Reshaping a minibinder for an archaeal oxidoreductase

The starting design is a helical minibinder of 63 residues, and it has no reliable modelled position on its target, an archaeal PPOX class F420-dependent oxidoreductase. All structures and outcomes described here are computed predictions, unverified by measurement.

Target sequence: MTEKSATLSHFDGEKVISLETYRRNGEPVRTPVWFLKENGLLYVHTDDSTGKVKRIRRNPKVRIAPSHFRGKPKADYIDGRAELETDPETVKKYQERIYERYGLQGTFAKFSQRFSRSKAKDIIIIIRP

Starting design: MPTLKEIAKETLREAAKEYPNNAEKLAERPFRVVERLEKATGYPAEELKLDFLEAIEEVEAEQ

Co-folded model of the target and the binder:
């Protein structure tokens, strides 16, 4: 079994991951995020105003670990590479699927976003472990 | 004094009694509480929303 295949099984049954991205000076920043696992990839919904998106644009190297809701990791981090998906139709598709995955939490988040005054664009982070 | 998460849990439990099968109404109630608390106290809405998301998970786990 490859290391990639074994580490993907660590995310089965998990609701939250800690996404580690890097500042310009190399300092890690760890944020808990919701995710969808599909076809060996992880999909994370966010927007283009967040620090994690700015950091990924500069440096697509990331690390991920399964996590508690508030960000305490449950396991060791694994390496990955992030891409940003910005096509509105594709972003909406994955955003909706992520919200549906999280039940009432997702419905609450969808309400919160619907009434947000933010003009930031929705973005999907695609993570290749 | 009740914490914000305790307020959120009570809000959800009360809404679930009235709307046990309507996820949209269940989600709307705590959202309106967040709006009122932000207006009344000035506490940041984004932090209130995180407390409410955690409360939702905990209440769902009690079932």
């Amino acid at each position: 079994m490859t290391e990639k295949s074994a580490t993907l099984s660590h995310f089965d049954g998990e609701k939250v991951i800690s996404l580690e991205t890097y500042r310009r000076n190399g300092e890690p920043v760890r944020t808990p995020v919701w995710f969808l696992k599909e076809n060996g990839l992880l999909y994370v919904h966010t927007d283009d105003s967040t620090g994690k998106v700015k950091r990924i644009r500069r440096n697509p190297k990331v690390r991920i670990a399964p996590s508690h809701f508030r960000g305490k990791p449950k396991a060791d981090y694994i390496d990955g590479r992030a891409e940003l998906e910005t096509d509105p139709e594709t972003v909406k598709k994955y955003q909706e699927r992520i919200y549906e995955r999280y039940g009432l939490q997702g419905t609450f988040a969808k309400f919160s976003q619907r009434f947000s005054r933010s003009k930031a664009k929705d973005i999907i982070i695609i993570i290749r472990p | 004094m009740p914490t914000l998460k305790e307020i959120a849990k009570e809000t959800l439990r009360e809404a679930a009694k009235e709307y046990p099968n309507n996820a949209e109404k269940l989600a709307e109630r705590p959202f309106r509480v967040v709006e009122r608390l932000e207006k009344a106290t000035g506490y940041p809405a984004e932090e209130l929303k995180l407390d409410f998301l955690e409360a939702i998970e905990e209440v769902e786990a009690e079932q």

Each mutant carries one replacement in the binder and is compared with the parent sequence, meaning the best design so far.

If we make I56→W in the binder's third helix, do we lose predicted affinity?

Result: Yes, it falls. Tryptophan offers a much larger nonpolar surface than isoleucine, but neither version settles convincingly on the target, so there are no dependable contacts to explain the drop.

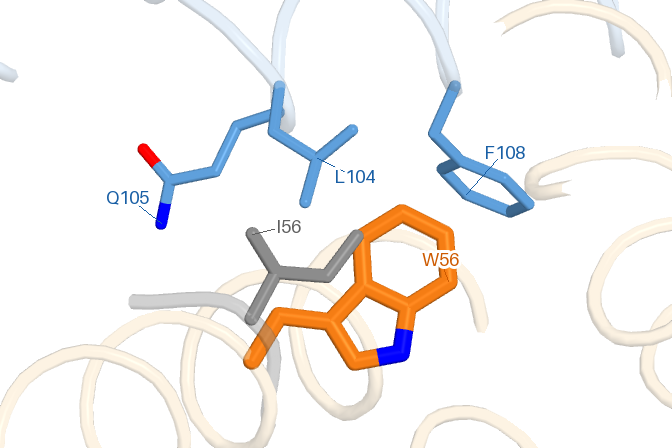
I56→W near target L104, Q105 and F108, with the old side chain in gray, the new one in orange and target residues in blue. These views use one predicted model apiece and draw its polar contacts as dashes; the text counts only contacts that most of the models share.

What does E60→I, near the end of that helix, do to predicted affinity?

Result: It lowers it. A negative charge gives way to a branched hydrocarbon. The binder's placement is uncertain before and after, which leaves the cause open.

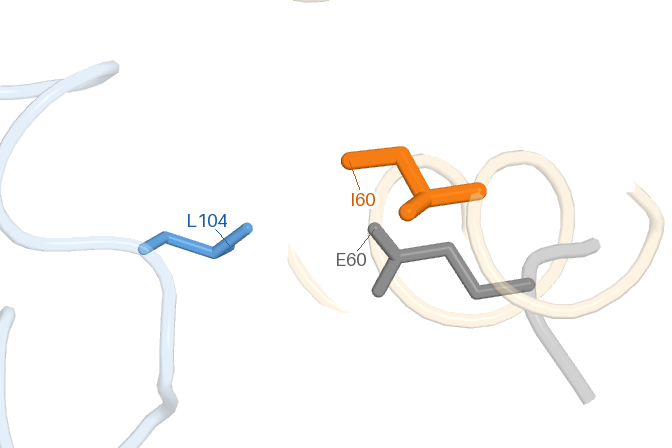
E60→I near target L104, with the old binder laid onto the new pose.

Consider E54→Q, also in the third helix. Does it raise, lower or preserve modelled binding?

Result: It lowers it. Glutamine keeps roughly the shape of glutamate without the charge. That hints that the charge is useful, although neither design docks clearly enough to show a partner for it.

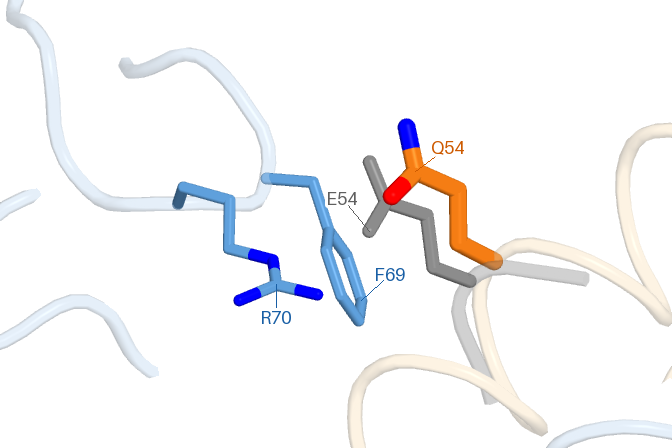
E54→Q near target F69 and R70.

If we make E54→R, does predicted affinity suffer?

Result: Yes, it drops. The charge is now reversed, and the binding position remains unresolved. Both replacements remove an acid and both fare worse, which suggests a preference for negative charge here.

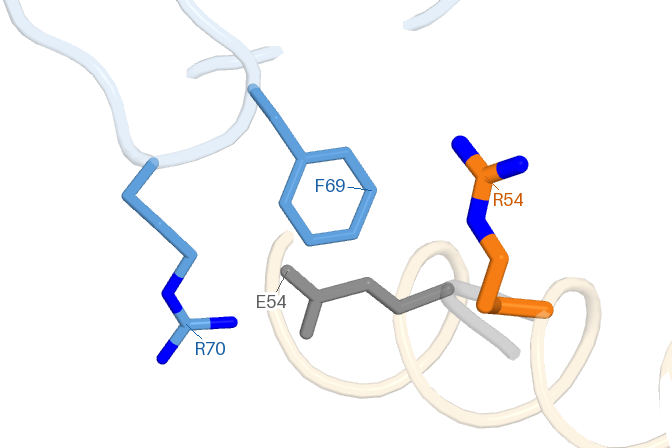
E54→R near target F69 and R70.

What does D51→I, in the same helix, do to expected affinity?

Result: It raises it, and this mutant becomes the parent sequence. The binder now takes up a defined position, yet I51 only grazes target R70, so direct contact hardly explains the gain. Aspartate is a poor helix former, and replacing it may steady the helix that presents the neighboring side chains.

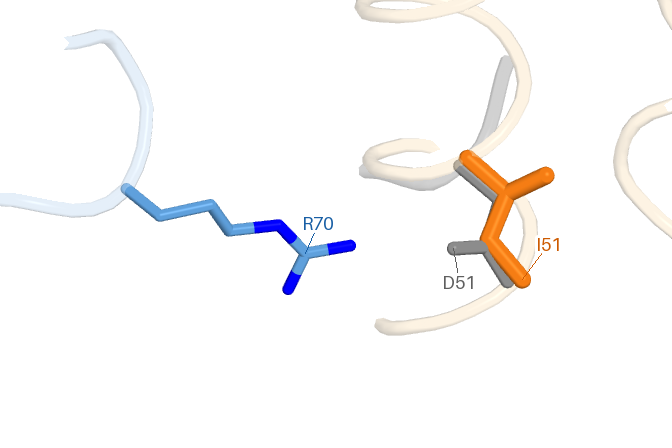
D51→I beside target R70.

Consider E60→D. Does it raise, lower or preserve predicted binding?

Result: It lowers it. In the parent, binder E60 just brushes target L104, while the mutant has no trustworthy placement. So small a contact explains little. Both aspartate and the earlier isoleucine favor helices less than glutamate does, which may be the common cost.

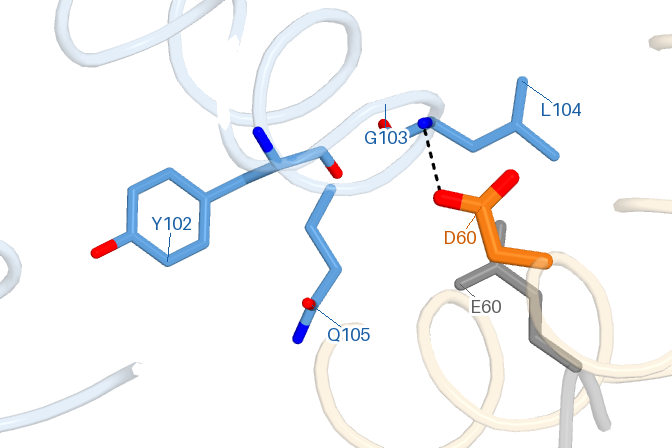
E60→D near target Y102, G103, L104 and Q105.

If we make L53→Q, midway along the third helix, do we lose predicted affinity?

Result: Yes, it falls sharply. Binder L53 nestles against target W34, F69, Q105 and F108, and its backbone forms a hydrogen bond with that Q105. With glutamine, the binder no longer docks reliably. A polar amide is probably a poor substitute for leucine among these aromatic rings.

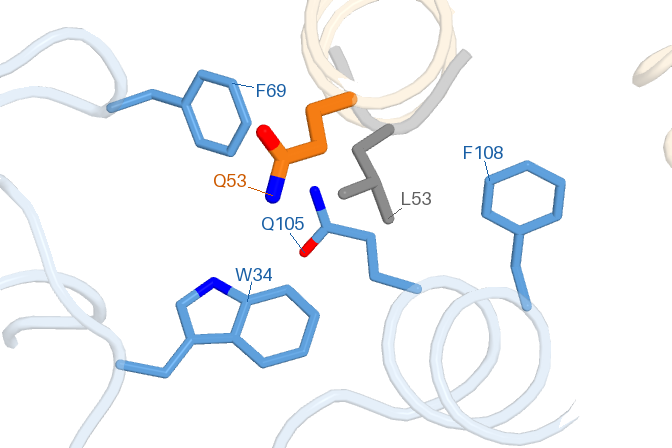
L53→Q with target W34, F69, Q105 and F108, the mutant laid onto the parent's pose.

What does K49→M, a turn earlier in the helix, do to modelled affinity?

Result: It lowers it. Binder K49 lies against target F108 and S112, whereas the methionine mutant's position is uncertain. Methionine is also long and flexible, so the loss suggests that lysine's charged tip matters, although it has no evident salt bridge to the target.

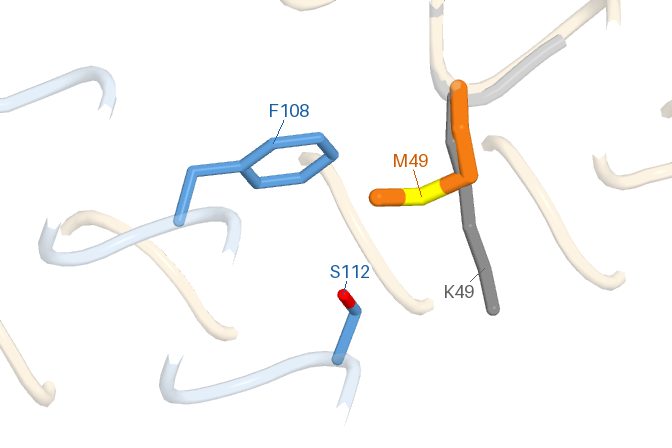
K49→M near target F108 and S112.

Consider E47→I, near the start of the third helix. Does it raise, lower or preserve expected binding?

Result: It lowers it greatly. Binder E47 forms a salt bridge with R70 on a target loop. Isoleucine cannot pair with that positive charge, and the mutant loses its defined position. The ion pair likely helps anchor this end of the helix.

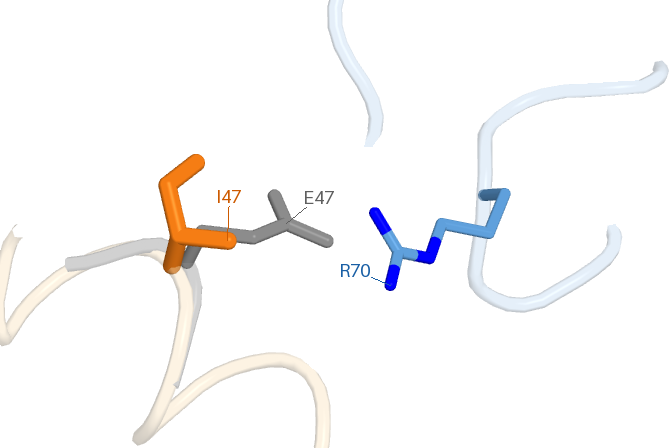
E47→I with target R70, the mutant laid onto the parent's pose.

If we make L50→I in the same helix, do we lose predicted affinity?

Result: No, it is about the same, and the parent stays. Both side chains rest on target F69. This contact appears to accept a nonpolar group of this size with either branching pattern.

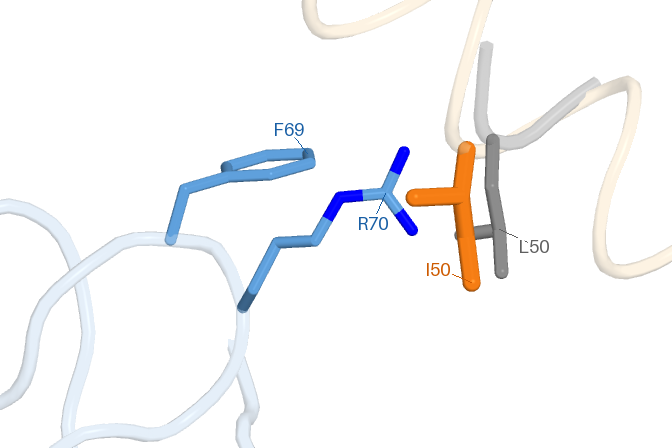
L50→I beside target F69 and R70.

What does L53→T do to predicted affinity?

Result: It lowers it steeply. The parent's packing on target W34, F69, Q105 and F108 gives way to an uncertain placement. Threonine is shorter than leucine and carries a hydroxyl. Together with the glutamine mutant, this suggests that the site needs a substantial nonpolar side chain.

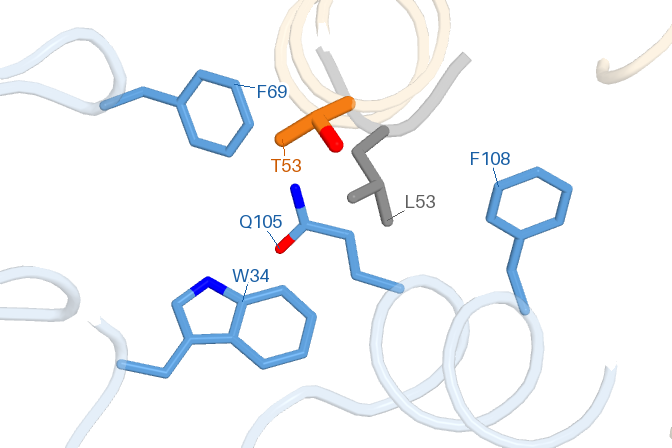
L53→T with target W34, F69, Q105 and F108, the mutant laid onto the parent's pose.

Consider L26→I, in the binder's second helix. Does it raise, lower or preserve modelled binding?

Result: It raises it, and the replacement joins D51→I in the parent sequence. Leucine and isoleucine both press against target L104, so no new partner accounts for the gain. Branching closer to the backbone may give a better fit against that leucine.

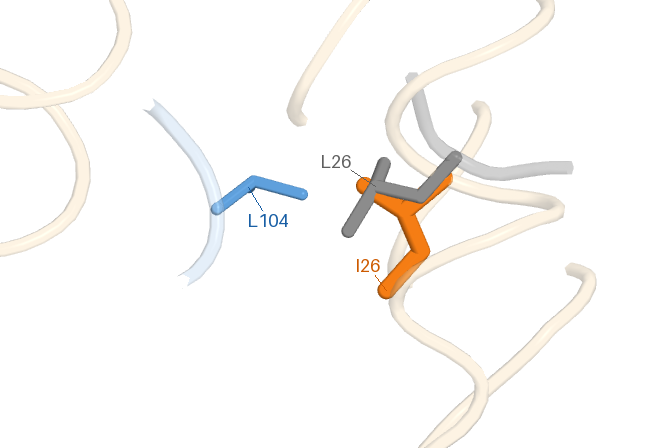
L26→I beside target L104.

If we now make I26→V, do we lose predicted affinity?

Result: No, it is roughly unchanged, and the parent keeps I26. Valine still meets target L104, although elsewhere binder K49 loses touch with target S112. Valine shares isoleucine's early branch but is a carbon smaller, so branching may matter more than length here.

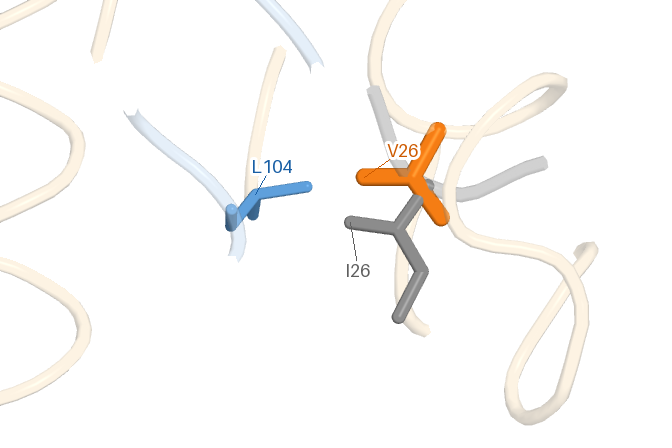
I26→V beside target L104.

What does I56→K, back in the third helix, do to expected affinity?

Result: It lowers it markedly. Binder I56 fits against target L104, Q105 and F108, and the lysine mutant finds no dependable position. Putting a charge into this largely nonpolar patch is probably costly. Tryptophan also fared worse in the starting design, which tentatively points to a need for compactness as well as nonpolar character.

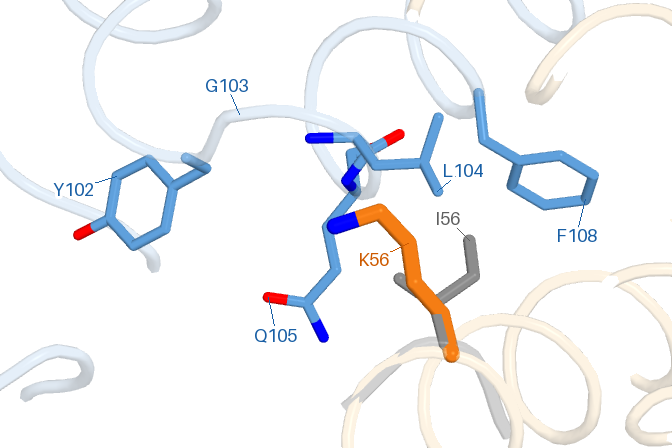
I56→K with target Y102, G103, L104, Q105 and F108, the mutant laid onto the parent's pose.

Consider P30→A, in the second helix. Does it raise, lower or preserve predicted binding?

Result: It raises it greatly, and the parent sequence now carries D51→I + L26→I + P30→A. Both proline and alanine contact target F108, so the explanation may lie in the backbone. Proline lacks the amide hydrogen that helical hydrogen bonding needs. Alanine supplies it while staying small, which plausibly lets a more regular helix lie against the target.

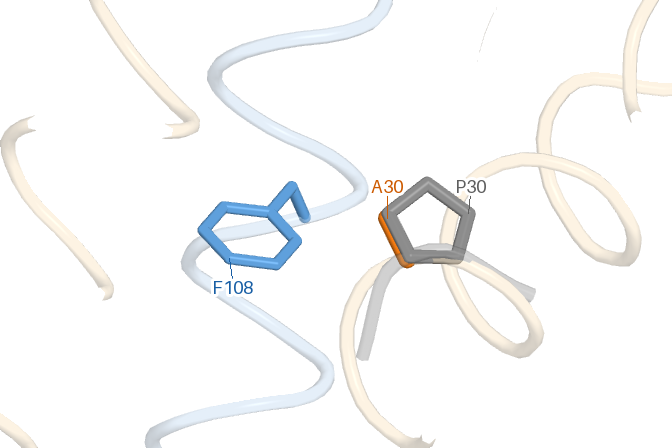
P30→A beside target F108.

If we make E54→M, do we lose modelled affinity?

Result: Yes, a great deal. Binder E54 leans on target F69 and forms a salt bridge with target R70. Methionine touches both but cannot make the ion pair. Elsewhere, binder L50 loses contact with target R70, and binder E57 loses its salt bridge to target K15. As with glutamine and arginine, the missing negative charge is the likely cause, and its effect seems to spread along the helix.

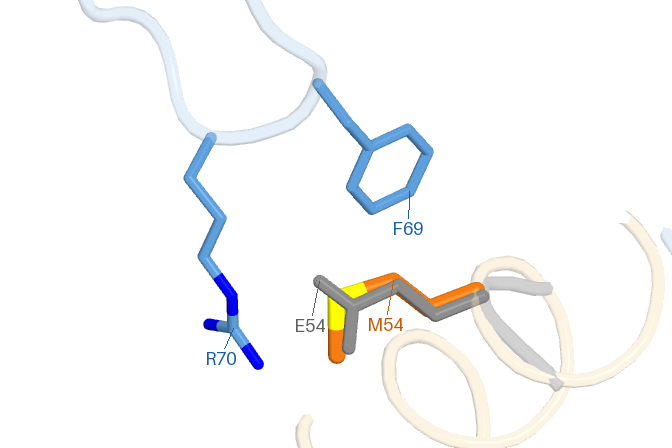
E54→M beside target F69 and R70.

What does K49→Y do to predicted affinity?

Result: It lowers it. Tyrosine lies against target F108 and S112 just as lysine does, so the contacts alone do not explain the decline. Methionine and tyrosine both lack a positive charge, and lysine may be useful for keeping a water-friendly tip while its carbon chain packs.

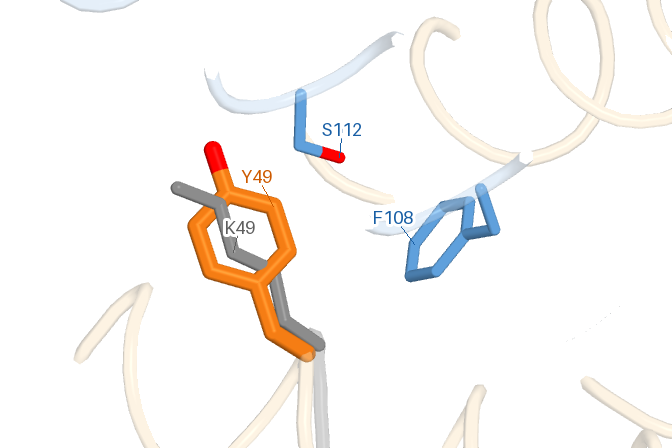
K49→Y beside target F108 and S112.

Consider R32→W, in the second helix. Does it raise, lower or preserve expected binding?

Result: It more or less preserves it, and the parent stays. Arginine and tryptophan each make only glancing contact with target F115. The position appears too peripheral for a large aromatic ring to add useful packing.

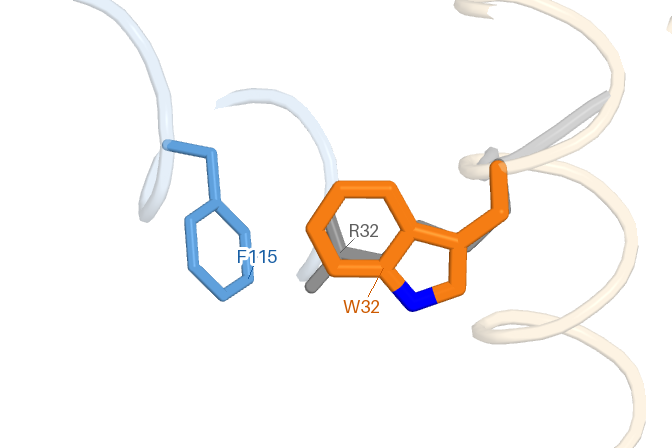
R32→W near target F115.

If we make F31→E, in the same helix, do we lose predicted affinity?

Result: Yes, it falls heavily. Binder F31 rests on target S112 and F115, and with glutamate the docking becomes unreliable. The replacement removes a ring and brings a charge toward a nonpolar surface, and either could contribute to the loss.

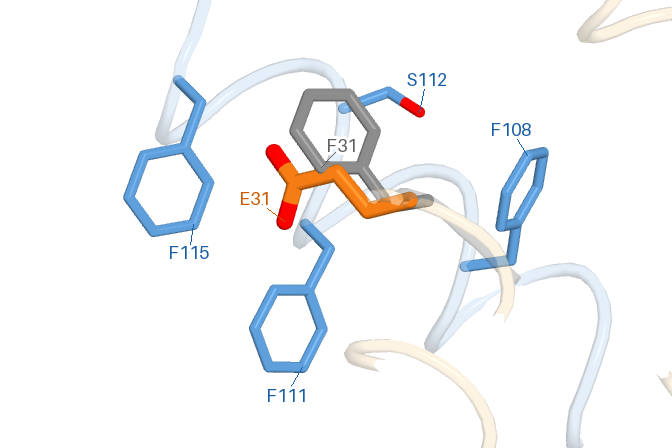
F31→E with target F108, F111, S112 and F115, the mutant laid onto the parent's pose.

The best design overall carries L26→I + P30→A + D51→I. It is predicted to bind far better than the starting design, and its interface is modelled with confidence.

Final design: MPTLKEIAKETLREAAKEYPNNAEKIAERAFRVVERLEKATGYPAEELKLIFLEAIEEVEAEQ

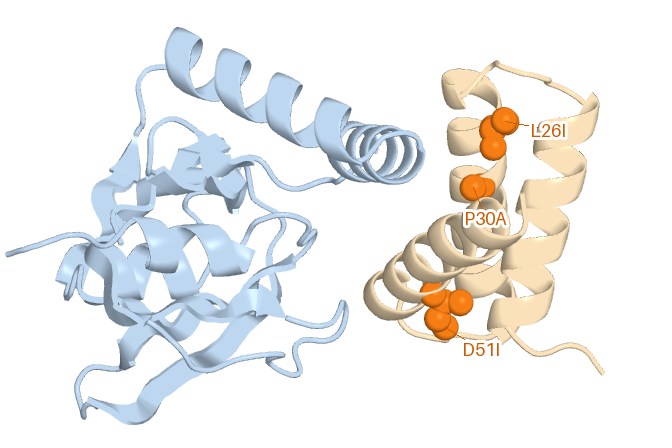
The final complex, with the target in pale blue, the binder in pale orange and the side chains that differ from the start as orange spheres.

The predictions favor a binder that lays its second and third helices across the target's helical surface from L104 to F115, with target F108 at the center. On the binder's third helix, they favor leucine at 53 against target W34, F69, Q105 and F108, and a compact nonpolar residue such as isoleucine at 56 against target L104, Q105 and F108. Leucine or isoleucine serves at 50 beside target F69, and lysine is preferred at 49. On the second helix, they favor isoleucine or valine at 26 against target L104, alanine at 30 against target F108, and phenylalanine at 31 against target S112 and F115. Binder A27, E28, V34 and F52 complete the packing, though none was varied.

The positive charges on the target's loops call for acids. The predictions favor glutamates at binder positions 47 and 54, both paired with target R70, and the untested binder E57 pairs with target K15. Acid is not preferred everywhere nearby, since isoleucine does better than aspartate at 51, perhaps by supporting the helix.

The predictions weigh against polar or charged replacements at binder positions 31, 53 and 56, against removing the charges at 47, 49 and 54, against aspartate or isoleucine at 60, and against proline at 30. Extra bulk is no shortcut either, as tryptophan brings no expected gain at the peripheral position 32.